# Mutating a nanobody against an antitermination protein

The target is an antitermination protein from Enterobacteriaceae, or possibly one domain of it.

Target sequence: MKKTKFKNLLPRTEAIASLEVGDSILLAPYNDGEYAREQASIKSAAVRKGMHVALKQVMAVIEGEVVQYMIRVTRIK

Starting nanobody, numbered sequentially along the chain: DVQLQASGGGSVQAGGSLRLSCVASQNLFFAVQLGWYRQVPGSQRERVALIDNGKTTYAGSVEGRFTISRDNAKNSIYLQMNNLKPEDSAVYYCRALFSGSYWGQGTQVTVSS

This is the structural model for those sequences.
Amino acid sequence: MKKTKFKNLLPRTEAIASLEVGDSILLAPYNDGEYAREQASIKSAAVRKGMHVALKQVMAVIEGEVVQYMIRVTRIK
Amino acid sequence: DVQLQASGGGSVQAGGSLRLSCVASQNLFFAVQLGWYRQVPGSQRERVALIDNGKTTYAGSVEGRFTISRDNAKNSIYLQMNNLKPEDSAVYYCRALFSGSYWGQGTQVTVSS
């Protein structure tokens, strides 16, 4: 498999706004930002849209090596 | 931007089969959820089948008859529909979730008695 980093396809707020309850999307951190900072930013954006989201840090692993950390965002309400 | 092109709809008699295809404009490797939805005029759209991180789930009304699958080499999602019933008649939409939600344009399925 070719080692290609995941790129966000939409502005973060637009991506979050597209979620229905039960939907999950995958976001890359801005500028390889720290998970805690990205978590706070994503939750704040969701609250501004009137949504509740659950976040999980996930990673892409190719040939036994972590190539990218990402954030799975699930709309719960 | 991700474009999804759904195809494979048509008319079939009850008991028949159809296979829907949905081709994405880019690689599905990072798609976290892939699904098929359907809508009958005057009703809310309903999810028929979902792939979520390798797990498949189905609406109860289609379980055992419909199978969702993917082929990453072809950037494609499929819905195999067997033992079709008149109540399966609807417009079917594919959907992919990457860092946002993307929908296909829909393909009509009509099942006659």

All structures and binding outcomes here are computer predictions, drawn from a model's assessment of the interface rather than from measurement.

1. With S99->I + Y102->A, does the binder become less sticky toward the target? Yes, it is predicted to be less sticky, so the starting design remains the parent. In the parent's CDR3 loop, S99 rests against target F6 and hydrogen-bonds to the backbone of target L9, while Y102 lies against that same leucine. The mutant has no reliable docked structure, but isoleucine lacks serine's hydroxyl and alanine lacks tyrosine's ring, and either loss could matter.

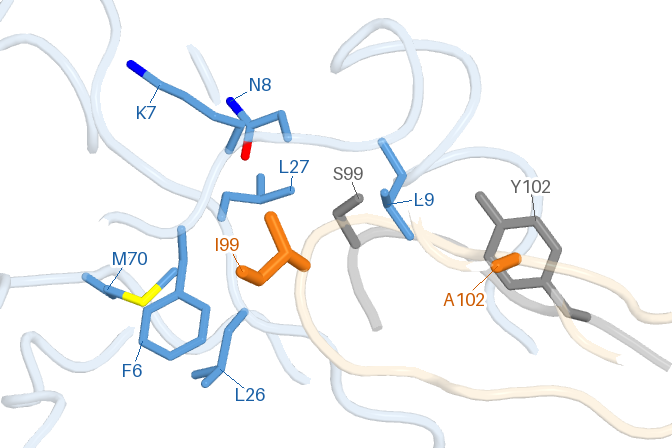
S99->I + Y102->A near target F6, N8 and L9, with old side chains gray, new ones orange and target residues blue. Throughout, dashed lines are the polar contacts of just the one model drawn; the text follows the consensus of the predictions, so the two can differ.

2. Should F29->L + F30->I be a priority when choosing binders to make? No, predicted binding falls. In CDR1, binder F29 touches target M1, and binder F30 nestles among target K5, F6, L26 and M70. Both replacements stay hydrophobic but give up a broad, flat ring, which may fit this surface better. Their own contacts cannot be assigned with confidence.

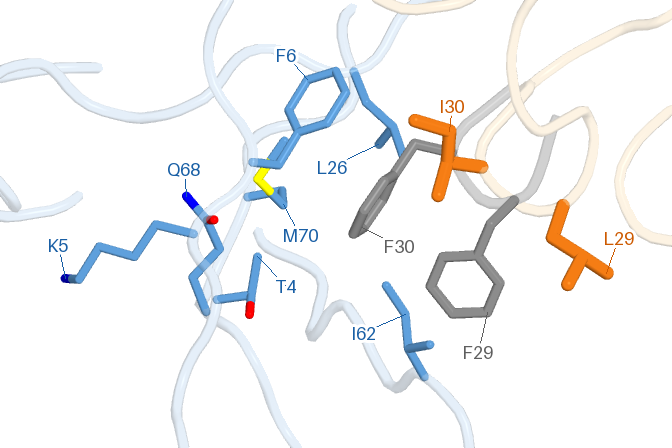
F29->L + F30->I beside target K5, F6, L26 and M70.

3. Does N53->D + S99->I lose or gain affinity relative to the parent? It loses predicted affinity. Binder N53, in CDR2, only grazes target R72, and an aspartate should suit that positive neighbor. Suspicion therefore falls on isoleucine 99, whose side chain cannot hydrogen-bond to the backbone of target L9, although there is no dependable structure to confirm this.

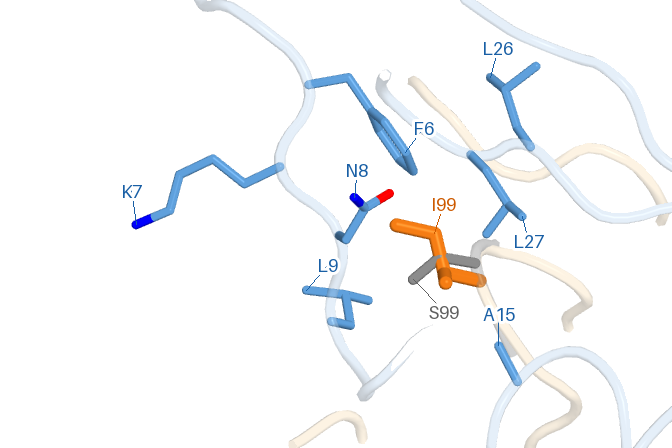
S99->I laid onto the parent's pose, near target F6, N8 and L9.

4. Does F98->Y + G100->L + Y102->F make the binder less sticky? Yes, the model predicts a weaker hold. Binder F98 pairs backbone to backbone with target L26 and, like binder Y102, leans on target L9. Binder G100 sits just within reach of target L10, A15, S18 and I25. A leucine there might crowd the target, or the added hydroxyl at 98 might fit poorly, but the mutant's placement is too uncertain to tell.

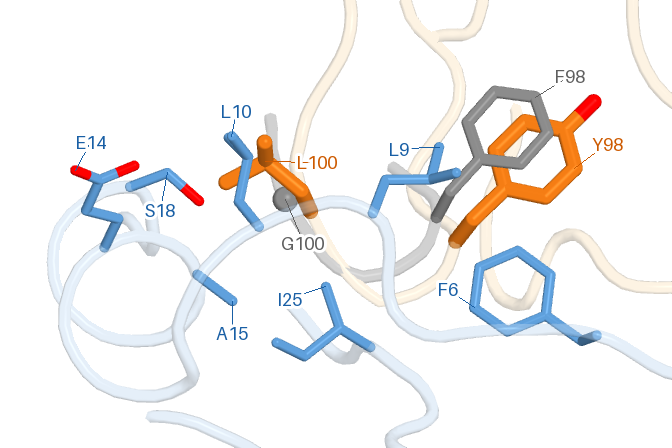
F98->Y + G100->L among target L9, L10, A15, S18 and I25.

5. Is F29->L + S99->A + Y102->E worth prioritizing? No, computed binding drops, and no clear binding arrangement emerges. The mutations alter the binder's contact with target M1, remove the hydroxyl beside the backbone of target L9, and put a negative charge where a ring covers that leucine. Glutamate is a poor partner for a greasy side chain, though any of these changes could contribute.

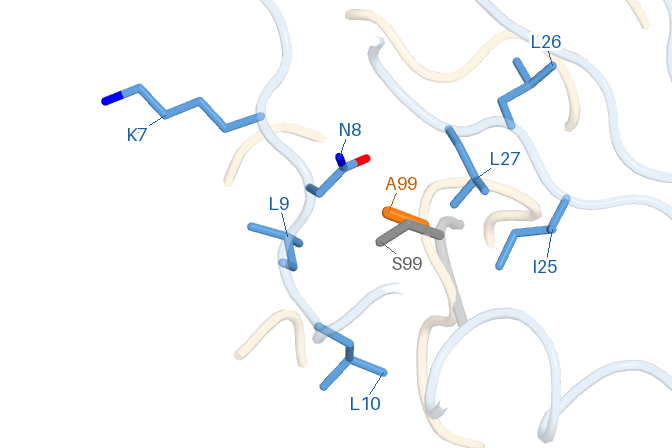
S99->A beside target N8, L9 and L10.

6. Is affinity lost or gained with R95->K + L97->N? It is gained in the prediction, and this design becomes the parent. Binder R95 forms a salt bridge with target D23, whereas K95 reaches both E20 and D23 on the target. Binder L97 lies along the target strand from D23 to I25, whereas N97 hydrogen-bonds to its backbone at S24. Binder Q33 loses its bond to target G22, but the new polar contacts plausibly outweigh that. Neither mutation can be credited alone.

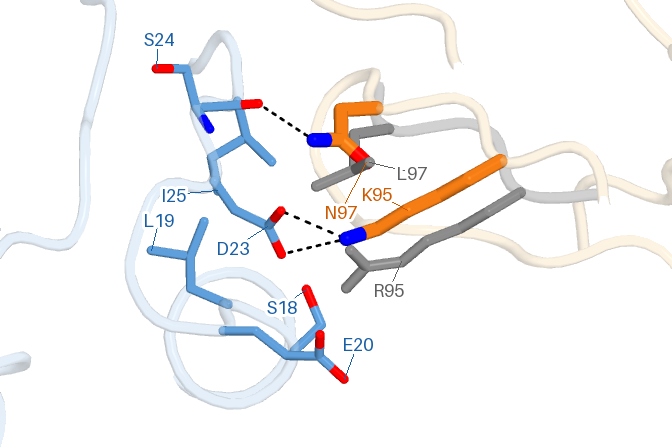
R95->K + L97->N facing target E20, D23, S24 and I25.

7. With K95->D + N97->Y, does the binder become less sticky? Yes, far less sticky by prediction. Aspartate puts a negative charge where binder K95 pairs with the target's acidic E20 and D23, so repulsion is likely. Tyrosine replaces the compact amide that bonds to the backbone of target S24 with a bulky ring. The model cannot settle on a placement for this mutant.

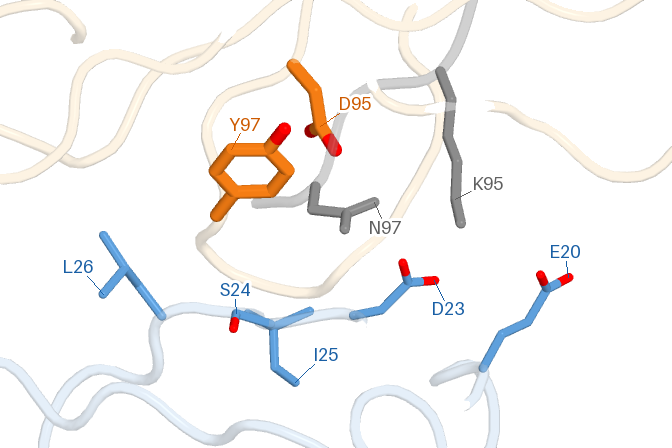
K95->D + N97->Y near target E20, D23 and S24.

8. Should V32->Y + D52->N move up the queue? There is no particular reason, as predicted binding is about unchanged, and the parent stays. Binder V32 touches target S24, I25, L26 and R72; tyrosine gives up I25 but adds a hydrogen bond to R72. Meanwhile, neutral N52 loses the binder's salt bridge to that arginine, and binder N97 picks up a bond to target D23. The gains and losses may simply cancel.

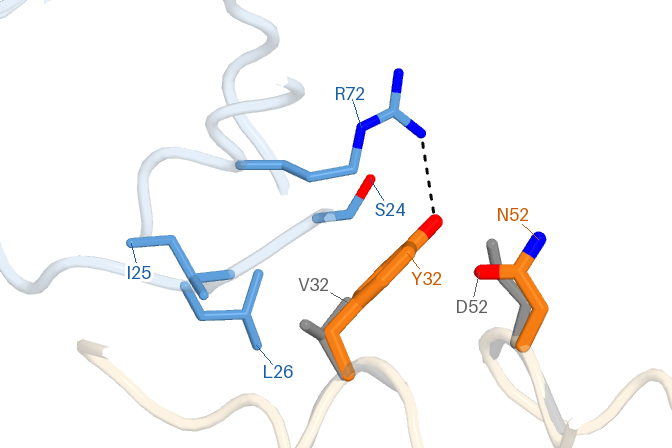
V32->Y + D52->N beside target S24, I25, L26 and R72.

9. Does Q26->I + V32->Y + D52->E lose or gain affinity? Neither, as modelled affinity is about the same, and the mutations are not kept. Binder I26 makes fuller contact with target L9 than glutamine does, and binder Y32 and N97 again bond to target R72 and D23, respectively. Binder E52 keeps its charge, yet loses the salt bridge to target R72 and only brushes target S24. Once more, added contacts may be offsetting a lost charge pair.

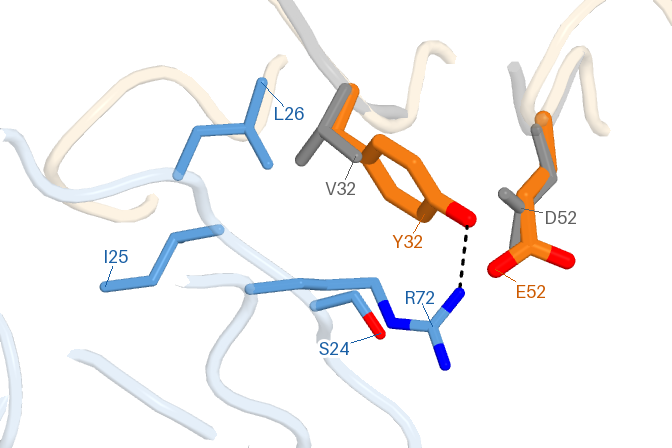
V32->Y + D52->E near target S24, L26 and R72.

10. Is the binder less sticky with Q33->R + F98->Y + S99->A? Yes, it is predicted to be much less sticky. All three parent residues hydrogen-bond to the target's backbone: Q33 at target S24, F98 at target L26 and S99 at target L9. Arginine may be too long to stand in for glutamine, and alanine has no hydroxyl. Tyrosine could in principle keep the main-chain bond, but no trustworthy structure shows whether it does.

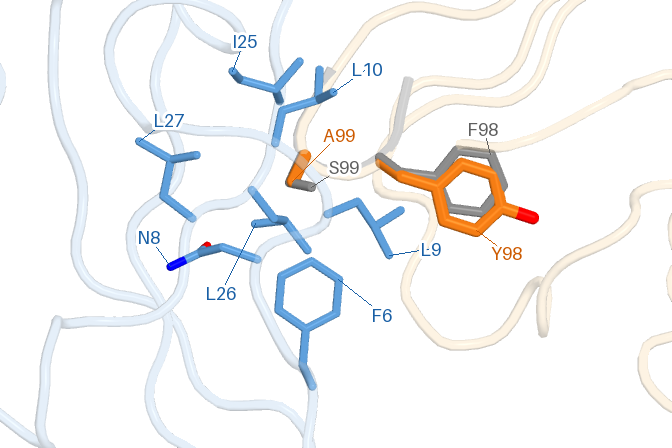
F98->Y + S99->A beside target F6, N8, L9 and L26.

11. Does N97->L + S99->L deserve priority? No, expected binding falls sharply, and the docking is uncertain. Binder N97 and S99 bond to the backbone of target S24 and L9, respectively, which leucine side chains cannot do. The starting design docks with leucine at 97, so position 99 may be the greater problem, though the effects are not separated.

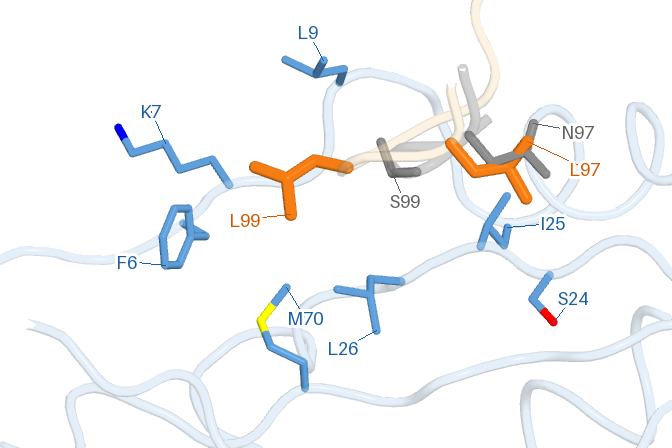
N97->L + S99->L near target F6, L9, S24 and I25.

12. Does affinity rise or fall with K95->H + G100->L? It falls steeply in the model, which finds no convincing complex. Histidine is shorter than lysine and mostly neutral, so it is unlikely to keep the salt bridges to target E20 and D23. Leucine again adds bulk where binder G100 skims target L10, S18 and I25, and there may be too little room.

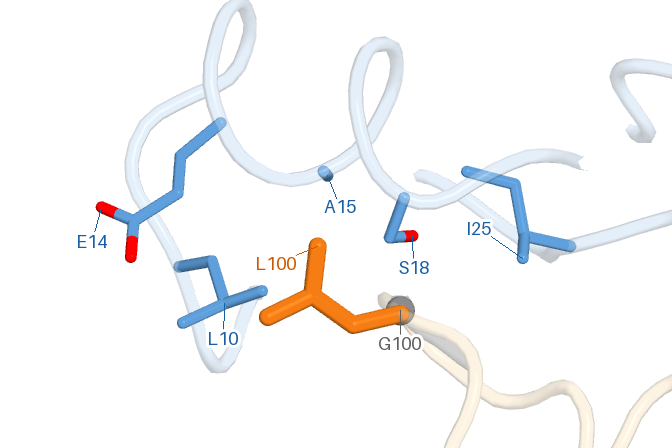
G100->L laid onto the parent's pose, near target L10, A15, S18 and I25.

13. Does F29->W + F30->K + S99->P leave the binder less sticky? Yes, the predicted loss is large. In this parent, F29 meets target A60 and I62, while F30 meets target K5, F6, A60 and M70. The mutations bring extra bulk and a positive charge to that mostly nonpolar patch. Proline also removes the hydroxyl near target L9 and constrains the CDR3 backbone. With the new contacts unresolved, each is a possible cause.

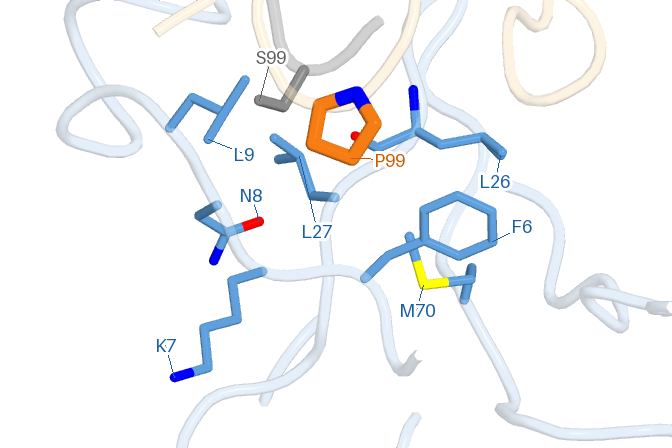
S99->P beside target F6, K7, N8 and L9.

14. Should F29->I + Q33->N + S99->Y be made ahead of the parent? No, computed binding is far weaker. Isoleucine removes the ring that meets target A60 and I62, and asparagine may be too short to reach the backbone of target S24. Tyrosine has a hydroxyl, but holds it much farther out than serine, probably too far for the bond to target L9. The mutant yields no reliable geometry to check these ideas.

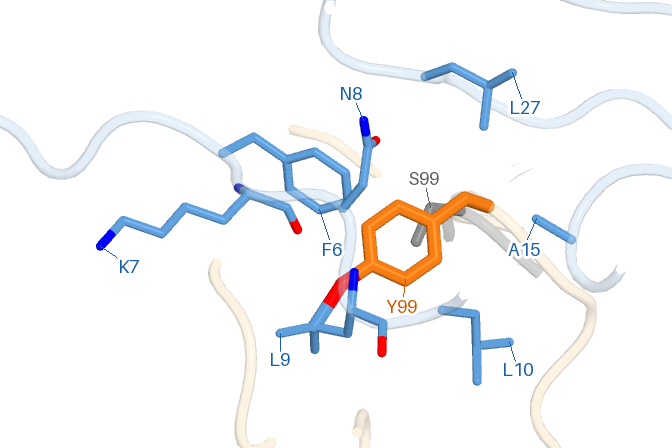
S99->Y among target F6, N8, L9 and L10.

15. Does D52->E + G100->A lose or gain affinity relative to the parent? It gains a great deal of predicted affinity and becomes the new parent. Where glycine makes only glancing contacts, binder A100 sets its methyl group against A15 in a target helix. Binder E52 keeps the salt bridge to target R72, unlike in design 9, where binder Y32 engages that arginine. Elsewhere, binder Q33 regains its bond to target G22, binder N53 bonds to target R72, and CDR1 contacts shift. Filling a small gap with alanine is an appealing explanation, but the longer acid may also contribute.

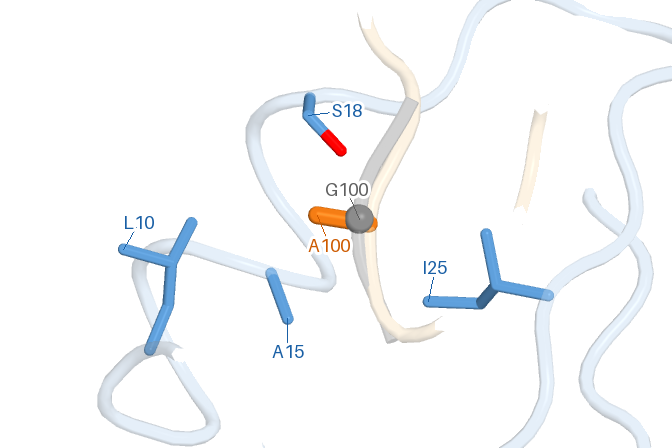
G100->A beside target L10, A15, S18 and I25.

16. With Q26->R + Q33->K + F98->Y, is the binder less sticky? Yes, far less so in the prediction, with no well-defined placement. Binder Q26 hardly reaches target L9, but binder Q33 bonds to the backbone of target G22 and S24. Its amide can both donate and accept hydrogen bonds, whereas lysine can only donate. That may explain the loss, though the change at binder F98, whose backbone pairs with target L26, is also suspect.

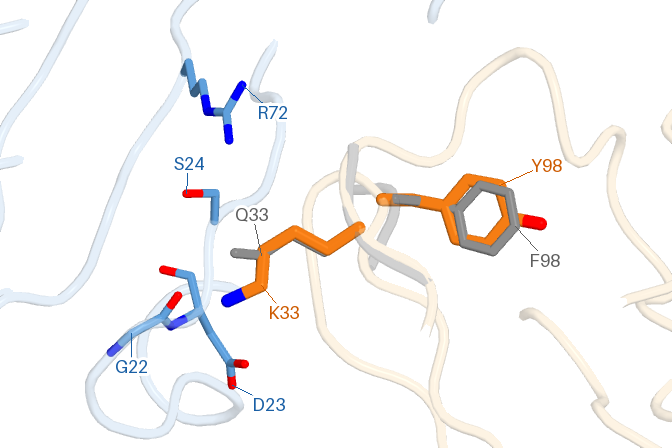
Q33->K + F98->Y laid onto the parent's pose, with target G22, D23, S24 and R72.

17. Is F30->S + N53->D + Y102->F one to prioritize? Yes, predicted binding rises, and it becomes the parent. Binder D53 turns a hydrogen bond with target R72 into a salt bridge. Binder F102 settles against target L9 and L10, nonpolar residues that tyrosine only grazes. Binder S30 keeps contact with target F6 but gives up target L26 and M70, while binder F29 and F98 gain contact with target F6 and L9, respectively. The ring at 30 is thus dispensable here, though gains at 53 and 102 could be masking a cost.

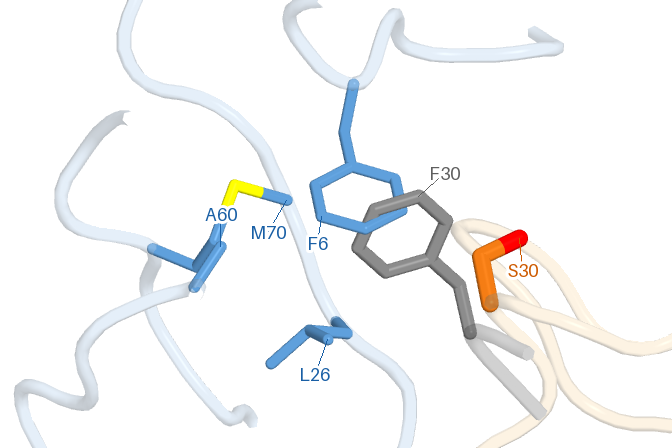
F30->S near target F6, L26, A60 and M70.

18. Is affinity lost or gained with S30->T + S99->A? Much predicted affinity is lost, so the parent stays. Binder T30 touches target F6 as serine does, although binder F29 loses its contact there. Binder A99 lies against target F6, N8 and L9, but the hydrogen bond to the L9 backbone is gone. The likeliest reading is that extra nonpolar contact cannot replace that bond, though threonine may share the blame.

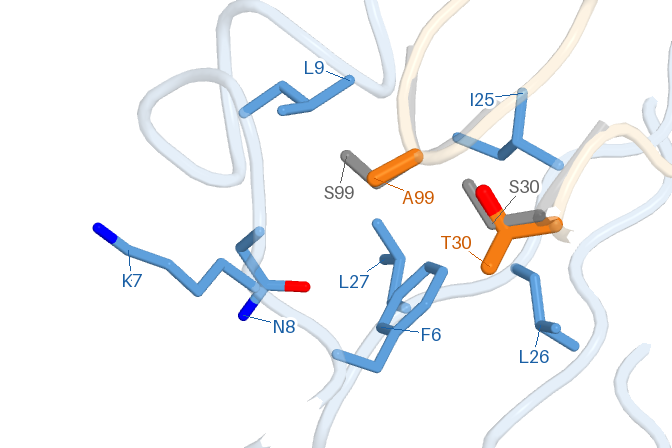
S30->T + S99->A beside target F6, N8 and L9.

Design 17 is the best overall, with a confidently modelled interface and far better predicted binding than the start. It carries F30->S + D52->E + N53->D + R95->K + L97->N + G100->A + Y102->F.

Final sequence: DVQLQASGGGSVQAGGSLRLSCVASQNLFSAVQLGWYRQVPGSQRERVALIEDGKTTYAGSVEGRFTISRDNAKNSIYLQMNNLKPEDSAVYYCKANFSASFWGQGTQVTVSS

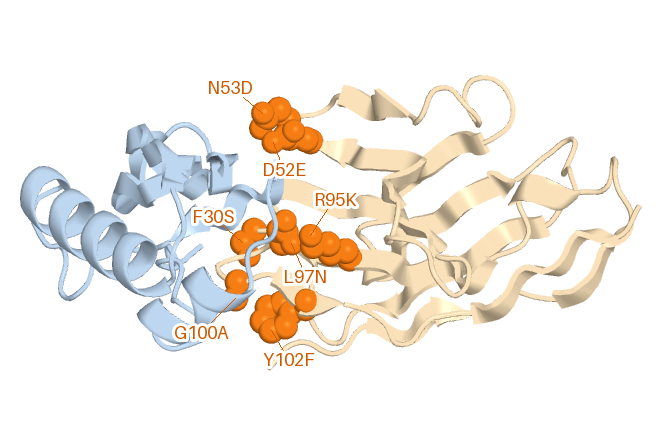
The whole final complex, with the target pale blue, the binder pale orange and side chains that differ from the start as orange spheres.

The predictions favor a binder that hydrogen-bonds to this target's exposed backbone. Binder Q33 and N97 offer amides to the target strand from G22 to S24, binder F98 pairs its main chain with target L26, and binder S99 bonds to the target loop at L9. Every design that replaces Q33, F98 or S99 fares worse, although always alongside other mutations.

Around these bonds, the predictions favor complementary charges: lysine at binder position 95 for target D23, and acids at 52 and 53 for target R72. They also favor closely fitted nonpolar groups, with a small alanine at 100 against target L10 and A15, phenylalanine at 102 against target L9 and L10, and phenylalanine at 29 against target F6 and I62. Binder positions 26, 30 and 32 appear more adaptable.

The changes to avoid, judging from these combined mutations, are an acid or histidine at binder position 95, a bulky side chain at 97 or 100, a positive or shortened one at 33, tyrosine at 98, and, most consistently, any of the tested replacements for serine at 99.